# A nanobody against a Chloroflexota response regulator domain

The target, a response regulatory domain-containing protein from Chloroflexota: MTRVFLADSQPDVRSAMRLLLKDLNMQVVGDAADWPTTLSQAFGTQPDLLVVDWDLIPHDTSLRELRATCPAAVVIVLISHLDARKQAALSAGADSFISKGDTPVRIAERLRAAAANIIQP

The starting binder, a nanobody: QVQLVETGGGLVQPGGSLKLSCAASGSISIIFQMGWYRQAPGKQRELVATMNLLISTKSEDSVKGRFTISRDNAKNTVYLQMNSLKPEDTAVYYCNAEQLSGGITNYWGQGTQVTVSS

The predicted pose of the binder on its target:
């Protein structure tokens, strides 16, 4: 079962993602509302998949610190403004992105594709 | 198995306001998206506004700045606050819900009439 860590400042988004991930047979192993908590708790939980809101990531920060913390994890970035932030998320080192405005089918496809790319023990 | 009940329609003067409500009931798991469509006589049903579970919204350009969609996930209820109403907003307003449970299922309400007239 894919182990997922959620990071988003909005509790409603975290709750919604928990329901969606459960429907996809994935396990939420933790969540956080701020970047420092994300780093420390991702280290403690060692998830397979990190789903992180772009707005939570400090400006001009690459995802290298998160990747050093969870080297085997796939990192997906949630974005609210697809055209403006898609390239920035990829340049910061995300493996892929999900637009919060996408259809449920497309969001599910992106999550499933990320899970398929996880190196299993 | 999901039923949608719209309320809040009616007759209002130009420049007036109405608030539509739509409550989902029945066997409810995940309702990914809720929203409002409208259909004027002789026209096709058109999108007014939607809000998905991730709090992302879409709305028609002609209603931006005048209509505000909101959602109460605990009650499976979506609202449409309609301000600065114009005669061209006259239509039957339909609630829509997209349920995610192994696939996508769409539900529609019966509609509520909104009439904007002097």
């Amino acid at each position: 079962m894919t182990r997922v860590f959620l990071a988003d400042s909005q509790p409603d988004v975290r709750s919604a993602m928990r329901l969606l991930l459960k429907d996809l047979n994935m396990q939420v192993v933790g969540d956080a509302a701020d970047w420092p908590t994300t780093l420390s708790q991702a280290f403690g939980t060692q998830p397979d998949l990190l789903v992180v809101d772009w707005d939570l990531i400090p400006h001009d920060t690459s995802l290298r610190e998160l990747r050093a913390t969870c080297p085997a994890a796939v990192v997906i970035v949630l974005i609210s403004h697809l055209d403006a932030r898609k390239q920035a998320a990829l340049s910061a080192g995300a493996d892929s992105f999900i637009s919060k405005g996408d259809t449920p089918v497309r969001i599910a496809e992106r999550l499933r594709a990320a899970a398929a790319n996880i190196i299993q023990p | 198995q999901v039923q949608l009940v719209e309320t809040g329609g009616g007759l209002v003067q130009p420049g007036g306001s109405l608030k539509l409500s739509c409550a989902a009931s029945g066997s409810i798991s995940i309702i990914f998206q809720m929203g409002w469509y409208r259909q004027a006589p002789g026209k096709q049903r058109e999108l007014v506004a939607t809000m998905n579970l991730l709090i992302s919204t879409k709305s028609e350009d002609s209603v931006k700045g005048r209509f505000t969609i909101s959602r109460d996930n605990a009650k499976n209820t979506v609202y449409l606050q309609m301000n600065s109403l114009k005669p061209e907003d006259t239509a039957v307003y339909y609630c829509n819900a997209e349920q995610l449970s192994g696939g996508i299922t769409n539900y529609w309400g019966q509609g509520t009439q909104v009439t904007v007239s002097s």

The site spans two helical stretches of the target, D12 to D23 and P104 to A108, and neighbouring loops around Q10, S80 and K100. Numbering runs sequentially along each chain, without an antibody scheme. Every structure and binding effect here is computed, not measured. Each mutant is built on the incumbent, the best design so far, and compared with it.

## CDR2 and the target's loops

The starting nanobody has no reliable pose, so its S56, in CDR2, has no known partners. Is S56W worth synthesizing for tighter binding? Probably so: predicted binding improves, and this mutant becomes the incumbent. W56 lies against the target's S80, K100 and G101. Its broad indole ring plausibly covers loop surface that a small serine cannot.

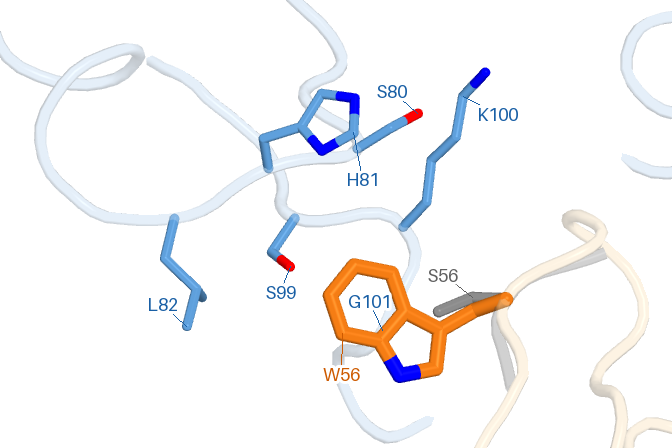
S56W by the target's S80, K100 and G101, with the old side chain gray, the new one orange and target residues blue. Dashes in these pictures mark polar contacts in a single prediction; some don't hold up in repeat predictions, and the text doesn't count them.

## CDR1 and CDR2 along the helices

In CDR1, I30 rests on the target's L19 and D23. Is I30M likely to harm binding? Yes, the predicted harm is large, and the model can no longer place the nanobody reliably. Methionine is also hydrophobic, so the position may need isoleucine's compact, branched shape.

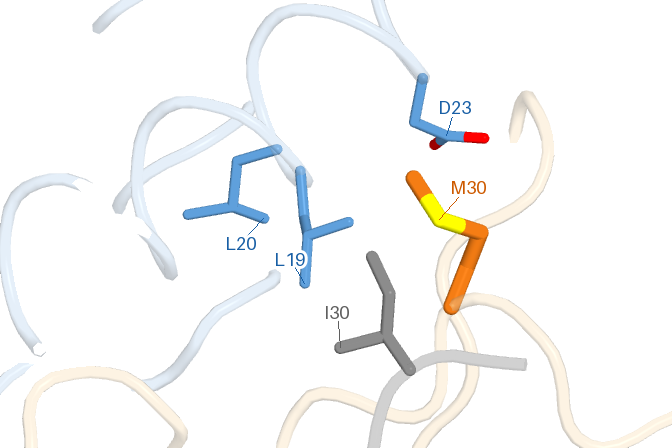
I30M beside the target's L19, L20 and D23.

The binder's F32, in CDR1, touches the target's P104 and I107, while its L54, in CDR2, touches the target's M17 and K100. What should we expect from F32V with L54I? Binding is likely far weaker than the incumbent's, with no dependable pose. Valine shortens one hydrophobic side chain and isoleucine reshapes the other, but this mutant cannot separate their effects.

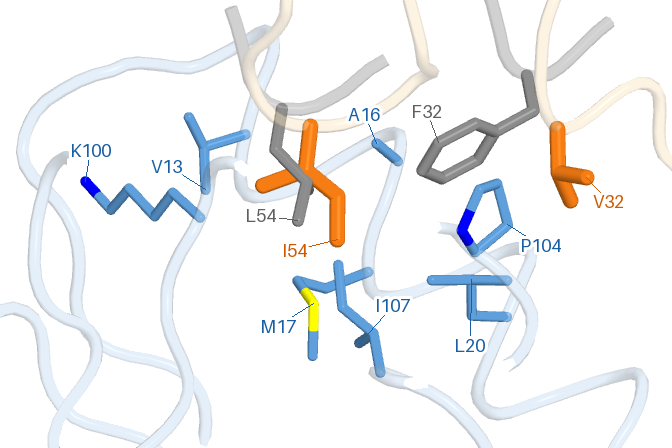
F32V and L54I among the target's M17, K100, P104 and I107.

Is binding gained or reduced when F32H alone replaces the ring lying on the target's P104 and I107? It is sharply reduced in the prediction, and the pose becomes uncertain. Histidine keeps a flat ring, but a smaller, more polar one, which probably suits these nonpolar partners poorly.

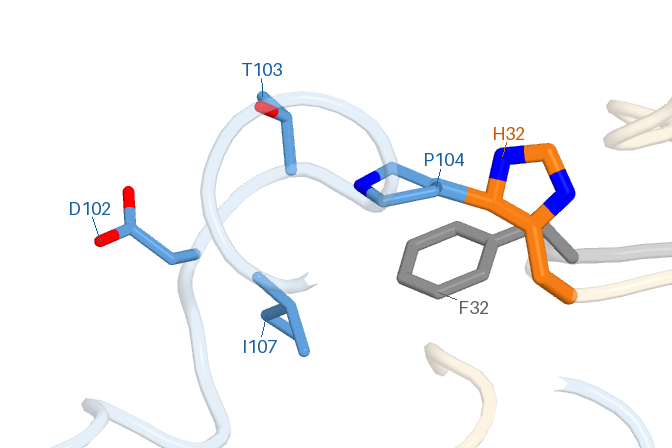
F32H near the target's P104 and I107.

Back at the binder's I30, which meets the target's L19 and D23, would I30K be worth making? No, it probably binds much worse, and no convincing pose emerges. Lysine could in principle pair with the aspartate, but nothing shows that it does. Like methionine, it is long and flexible where compact packing seems to be preferred.

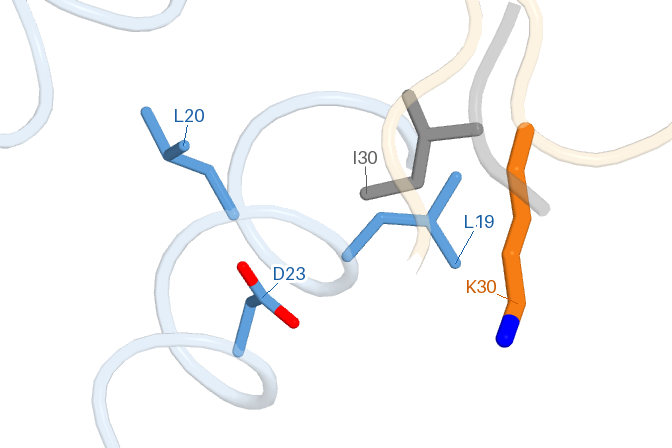
I30K alongside the target's L19, L20 and D23.

L53, in CDR2, sits on the target's A16. Should L53G do any harm? Yes, a great deal by prediction, and the nanobody loses its defined placement. Glycine removes the side chain that covers this small helical residue and may also loosen CDR2.

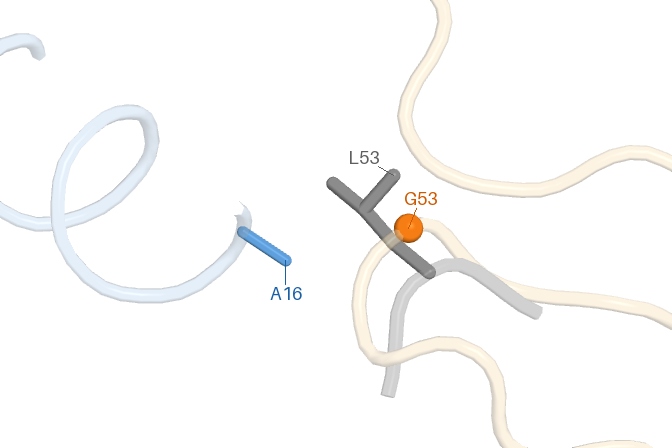
L53G opposite the target's A16.

How does L54H compare with the incumbent, whose leucine contacts the target's M17 and K100? Binding is likely badly impaired, and the model finds no secure pose. A rigid, polar ring is probably a poor substitute for leucine against methionine and the carbon chain of lysine.

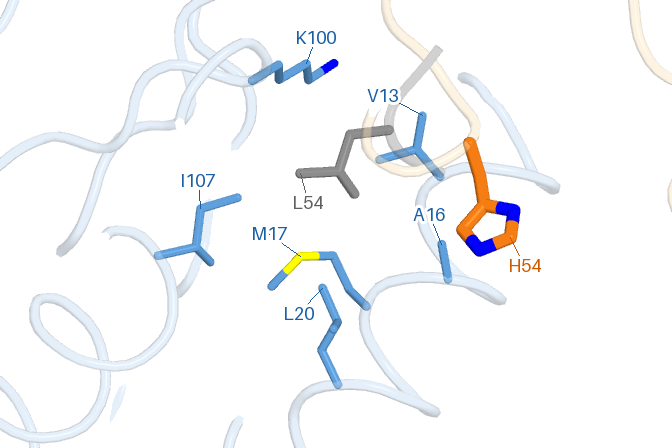
L54H laid onto the earlier design's pose, near the target's V13, M17 and K100.

## CDR2 around the target's K100

N52, in CDR2, forms a hydrogen bond to the backbone of the target's K100. Does N52Q gain binding or reduce it? Predicted binding is reduced, and the pose is no longer trustworthy. Glutamine keeps the amide but adds a carbon, which may spoil the distance and angle the bond requires.

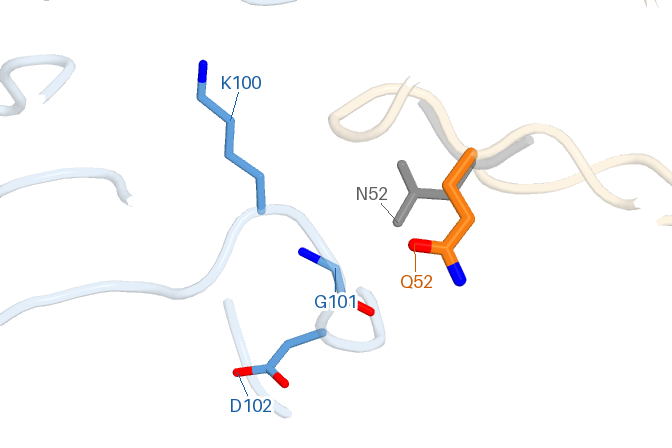
N52Q beside the target's K100, G101 and D102.

Is L54I on its own worth synthesizing, given that the binder's leucine lies against the target's M17 and K100? No, it is expected to bind far worse, without a settled pose. The two residues are isomers, so the position of the branch appears to matter. This replacement could account for the earlier F32V and L54I result, leaving valine's own effect unknown.

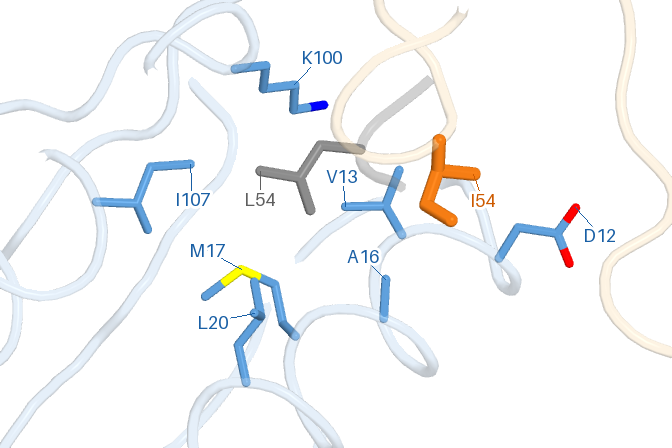
L54I laid onto the earlier design's pose, by the target's V13, M17 and K100.

Is N52T likely to be harmful where the binder's asparagine bonds to the target's K100 backbone? Yes, severely so in the model, which cannot dock it with confidence. Threonine can form hydrogen bonds but has less reach. Together with glutamine, it suggests that asparagine's particular geometry is needed.

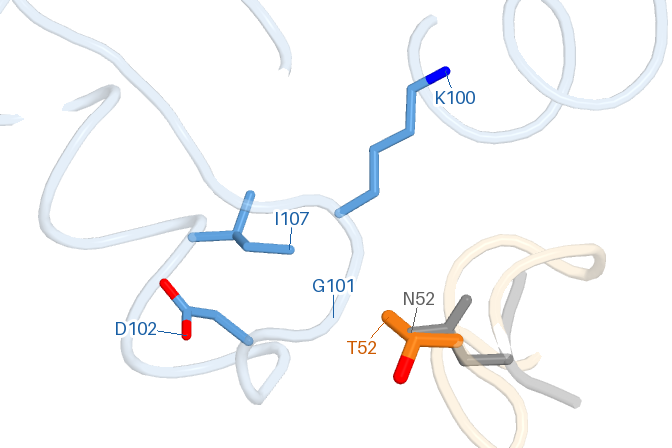
N52T next to the target's K100, G101 and D102.

## CDR3 and the surroundings of the target's P104

The binder's L100, in CDR3, touches the target's P104. What is the expected outcome of L100I? Binding is likely much improved, and this mutant becomes the incumbent, keeping W56. I100 touches the same proline, and the binder's I104 now joins it there. The replacement may settle CDR3 against the helix, though the contacts alone hardly explain so large a gain.

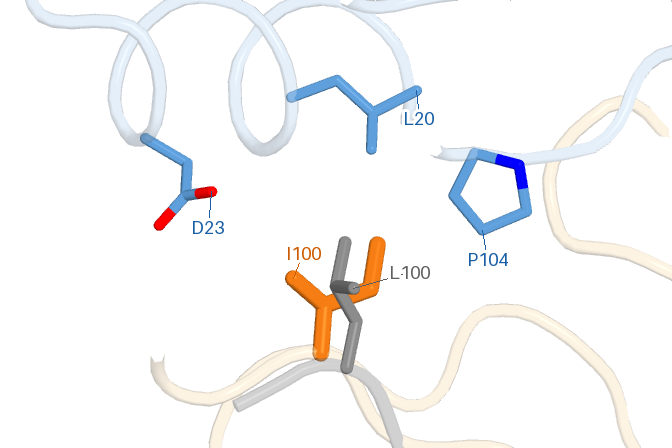
L100I near the target's L20, D23 and P104.

Nearby, W56 in CDR2 covers the target's S80, K100 and G101. Is binding gained or reduced by reverting it with W56S? Predicted binding drops steeply. Serine keeps contact with the target's K100 but loses S80 and G101, supporting the idea that the ring's breadth matters even with I100 present.

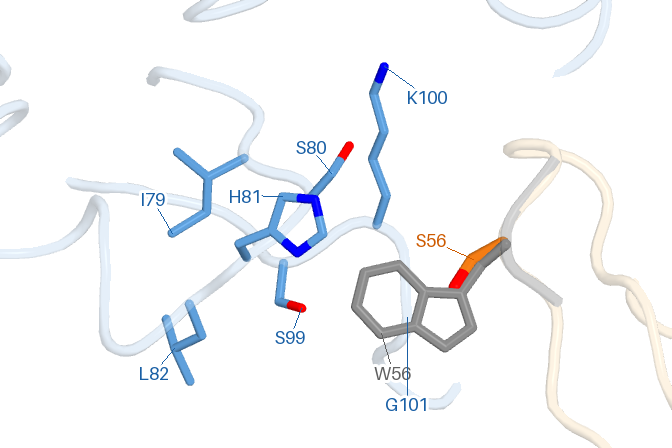
W56S amid the target's S80, K100 and G101.

In CDR3, E98 only grazes the target's P104, while the binder's I104 leans on it. Is E98G with I104W worth making? No, binding is probably much weaker. G98 has no lasting contact, and W104 still meets the proline. Elsewhere the binder's I30, F32 and W56 lose the target's D23, I107 and S80, respectively. Added bulk or a looser loop may shift the whole nanobody, but we cannot tell which replacement is responsible.

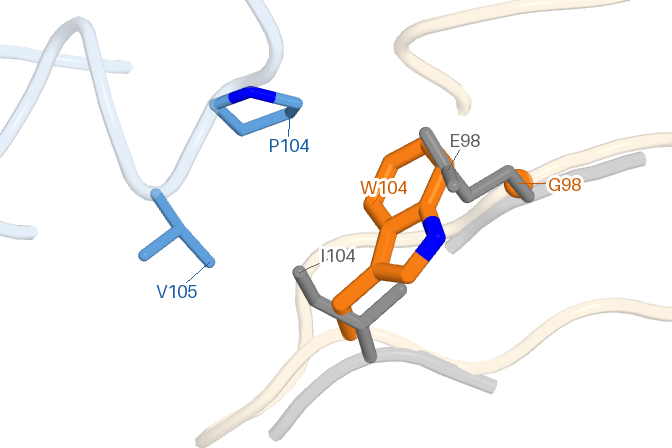
E98G and I104W by the target's P104 and V105.

## The hydrophobic face across the CDRs

The binder's I30 contacts the target's L19 and D23, and its L54 the target's M17 and K100. Is I30L with L54S likely to hurt? Yes, the computed penalty is heavy, and no clear pose remains. Serine gives up most of leucine's nonpolar surface, which could suffice, so we cannot judge I30L separately.

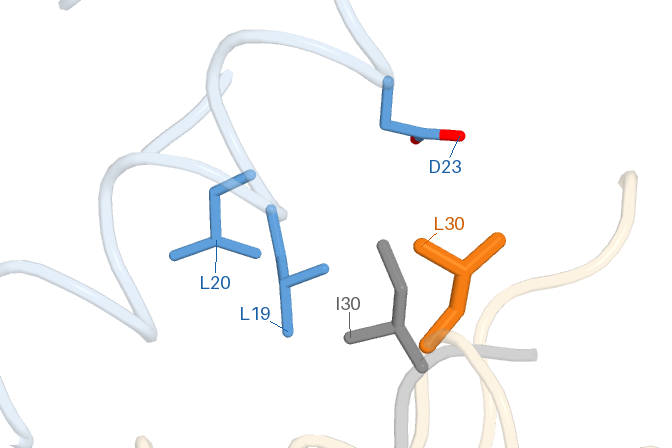
I30L laid onto the earlier design's pose, with the target's L19, L20 and D23.

In this incumbent, F32 reaches the target's L20 as well as P104 and I107, and L54 still meets the target's M17 and K100. How should F32S with L54D fare? Binding is likely far below the incumbent's, with the placement unresolved. Both replacements put small polar groups against largely nonpolar surface, and any attraction between aspartate and the target's K100 apparently fails to compensate. Their separate costs are unknown.

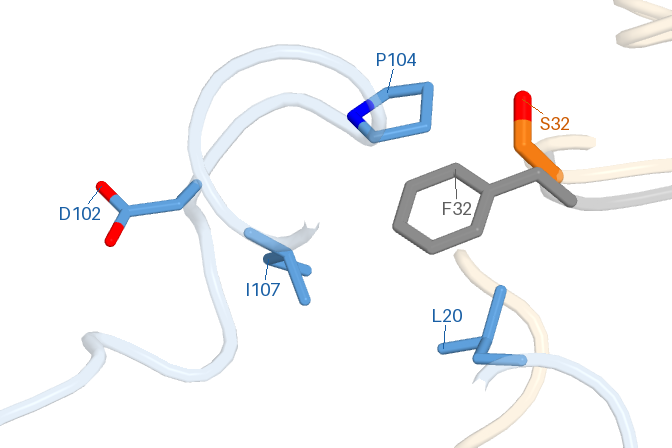
F32S laid onto the earlier design's pose, with the target's L20, P104 and I107.

Q33, in CDR1, has no persistent target contact, and the binder's I100 touches the target's P104. Is binding gained or reduced by Q33E with I100Y? It is gained, by prediction, and this mutant becomes the incumbent. E33 also makes no steady contact, whereas Y100 spans the target's L20, P104 and V105. A ring bridging the two helices is an appealing explanation, but neither replacement is tested alone, and glutamate's charge could contribute indirectly.

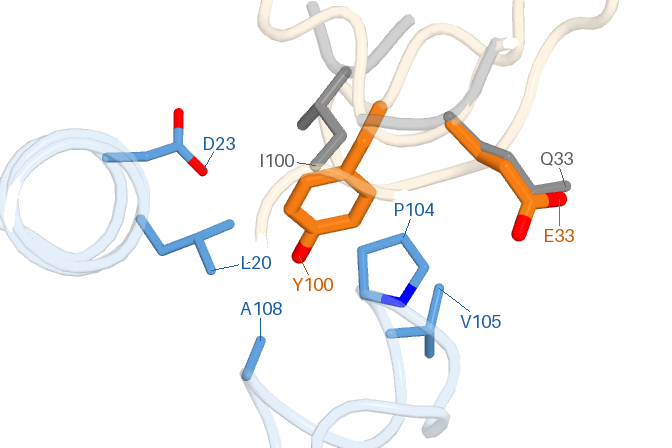
Q33E and I100Y near the target's L20, P104 and V105.

## The interface as a whole

The best design overall carries Q33E, S56W and L100Y, the last by way of isoleucine. It has a confidently modelled interface and is predicted to bind far better than the starting nanobody.

Its sequence is: QVQLVETGGGLVQPGGSLKLSCAASGSISIIFEMGWYRQAPGKQRELVATMNLLIWTKSEDSVKGRFTISRDNAKNTVYLQMNSLKPEDTAVYYCNAEQYSGGITNYWGQGTQVTVSS

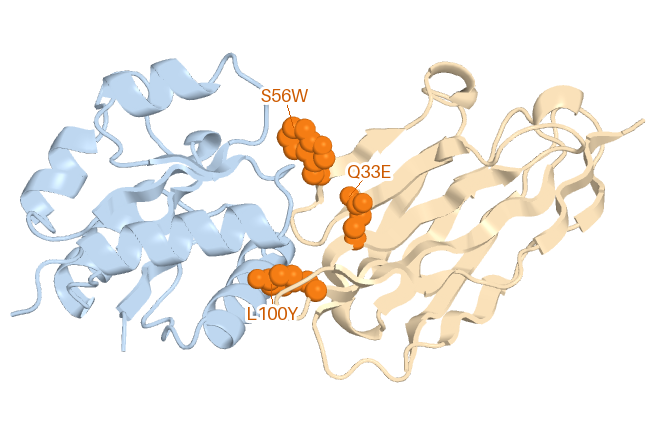
The final complex, with the target pale blue, the binder pale orange and side chains that differ from the start as orange spheres.

What does this target want from a binder? The predictions favor closely fitted hydrophobic side chains along its helices. In CDR1, that means compact I30 on the target's L19 and L20, and a nonpolar ring, F32, on the target's L20, P104 and I107. In CDR2, L53 covers the target's A16, and L54 fits against the target's V13, M17 and K100. The binder's I55 touches the target's Q10 and V13 but is never varied.

At the target's loops, the predictions favor the binder's N52 for its hydrogen bond to the K100 backbone, and the broad W56 over S80, K100 and G101. In CDR3, they prefer isoleucine to leucine at position 100, and tyrosine, at least alongside E33, to isoleucine. The binder's I104 adds packing on the target's P104 and V105.

They argue against polar or charged groups at binder positions 30, 32 and 54, against shrinking L53 or W56, and against combining E98G with I104W. Even conservative replacements such as I30M, N52Q and L54I weaken predicted binding, so shape appears to matter as well as chemical class.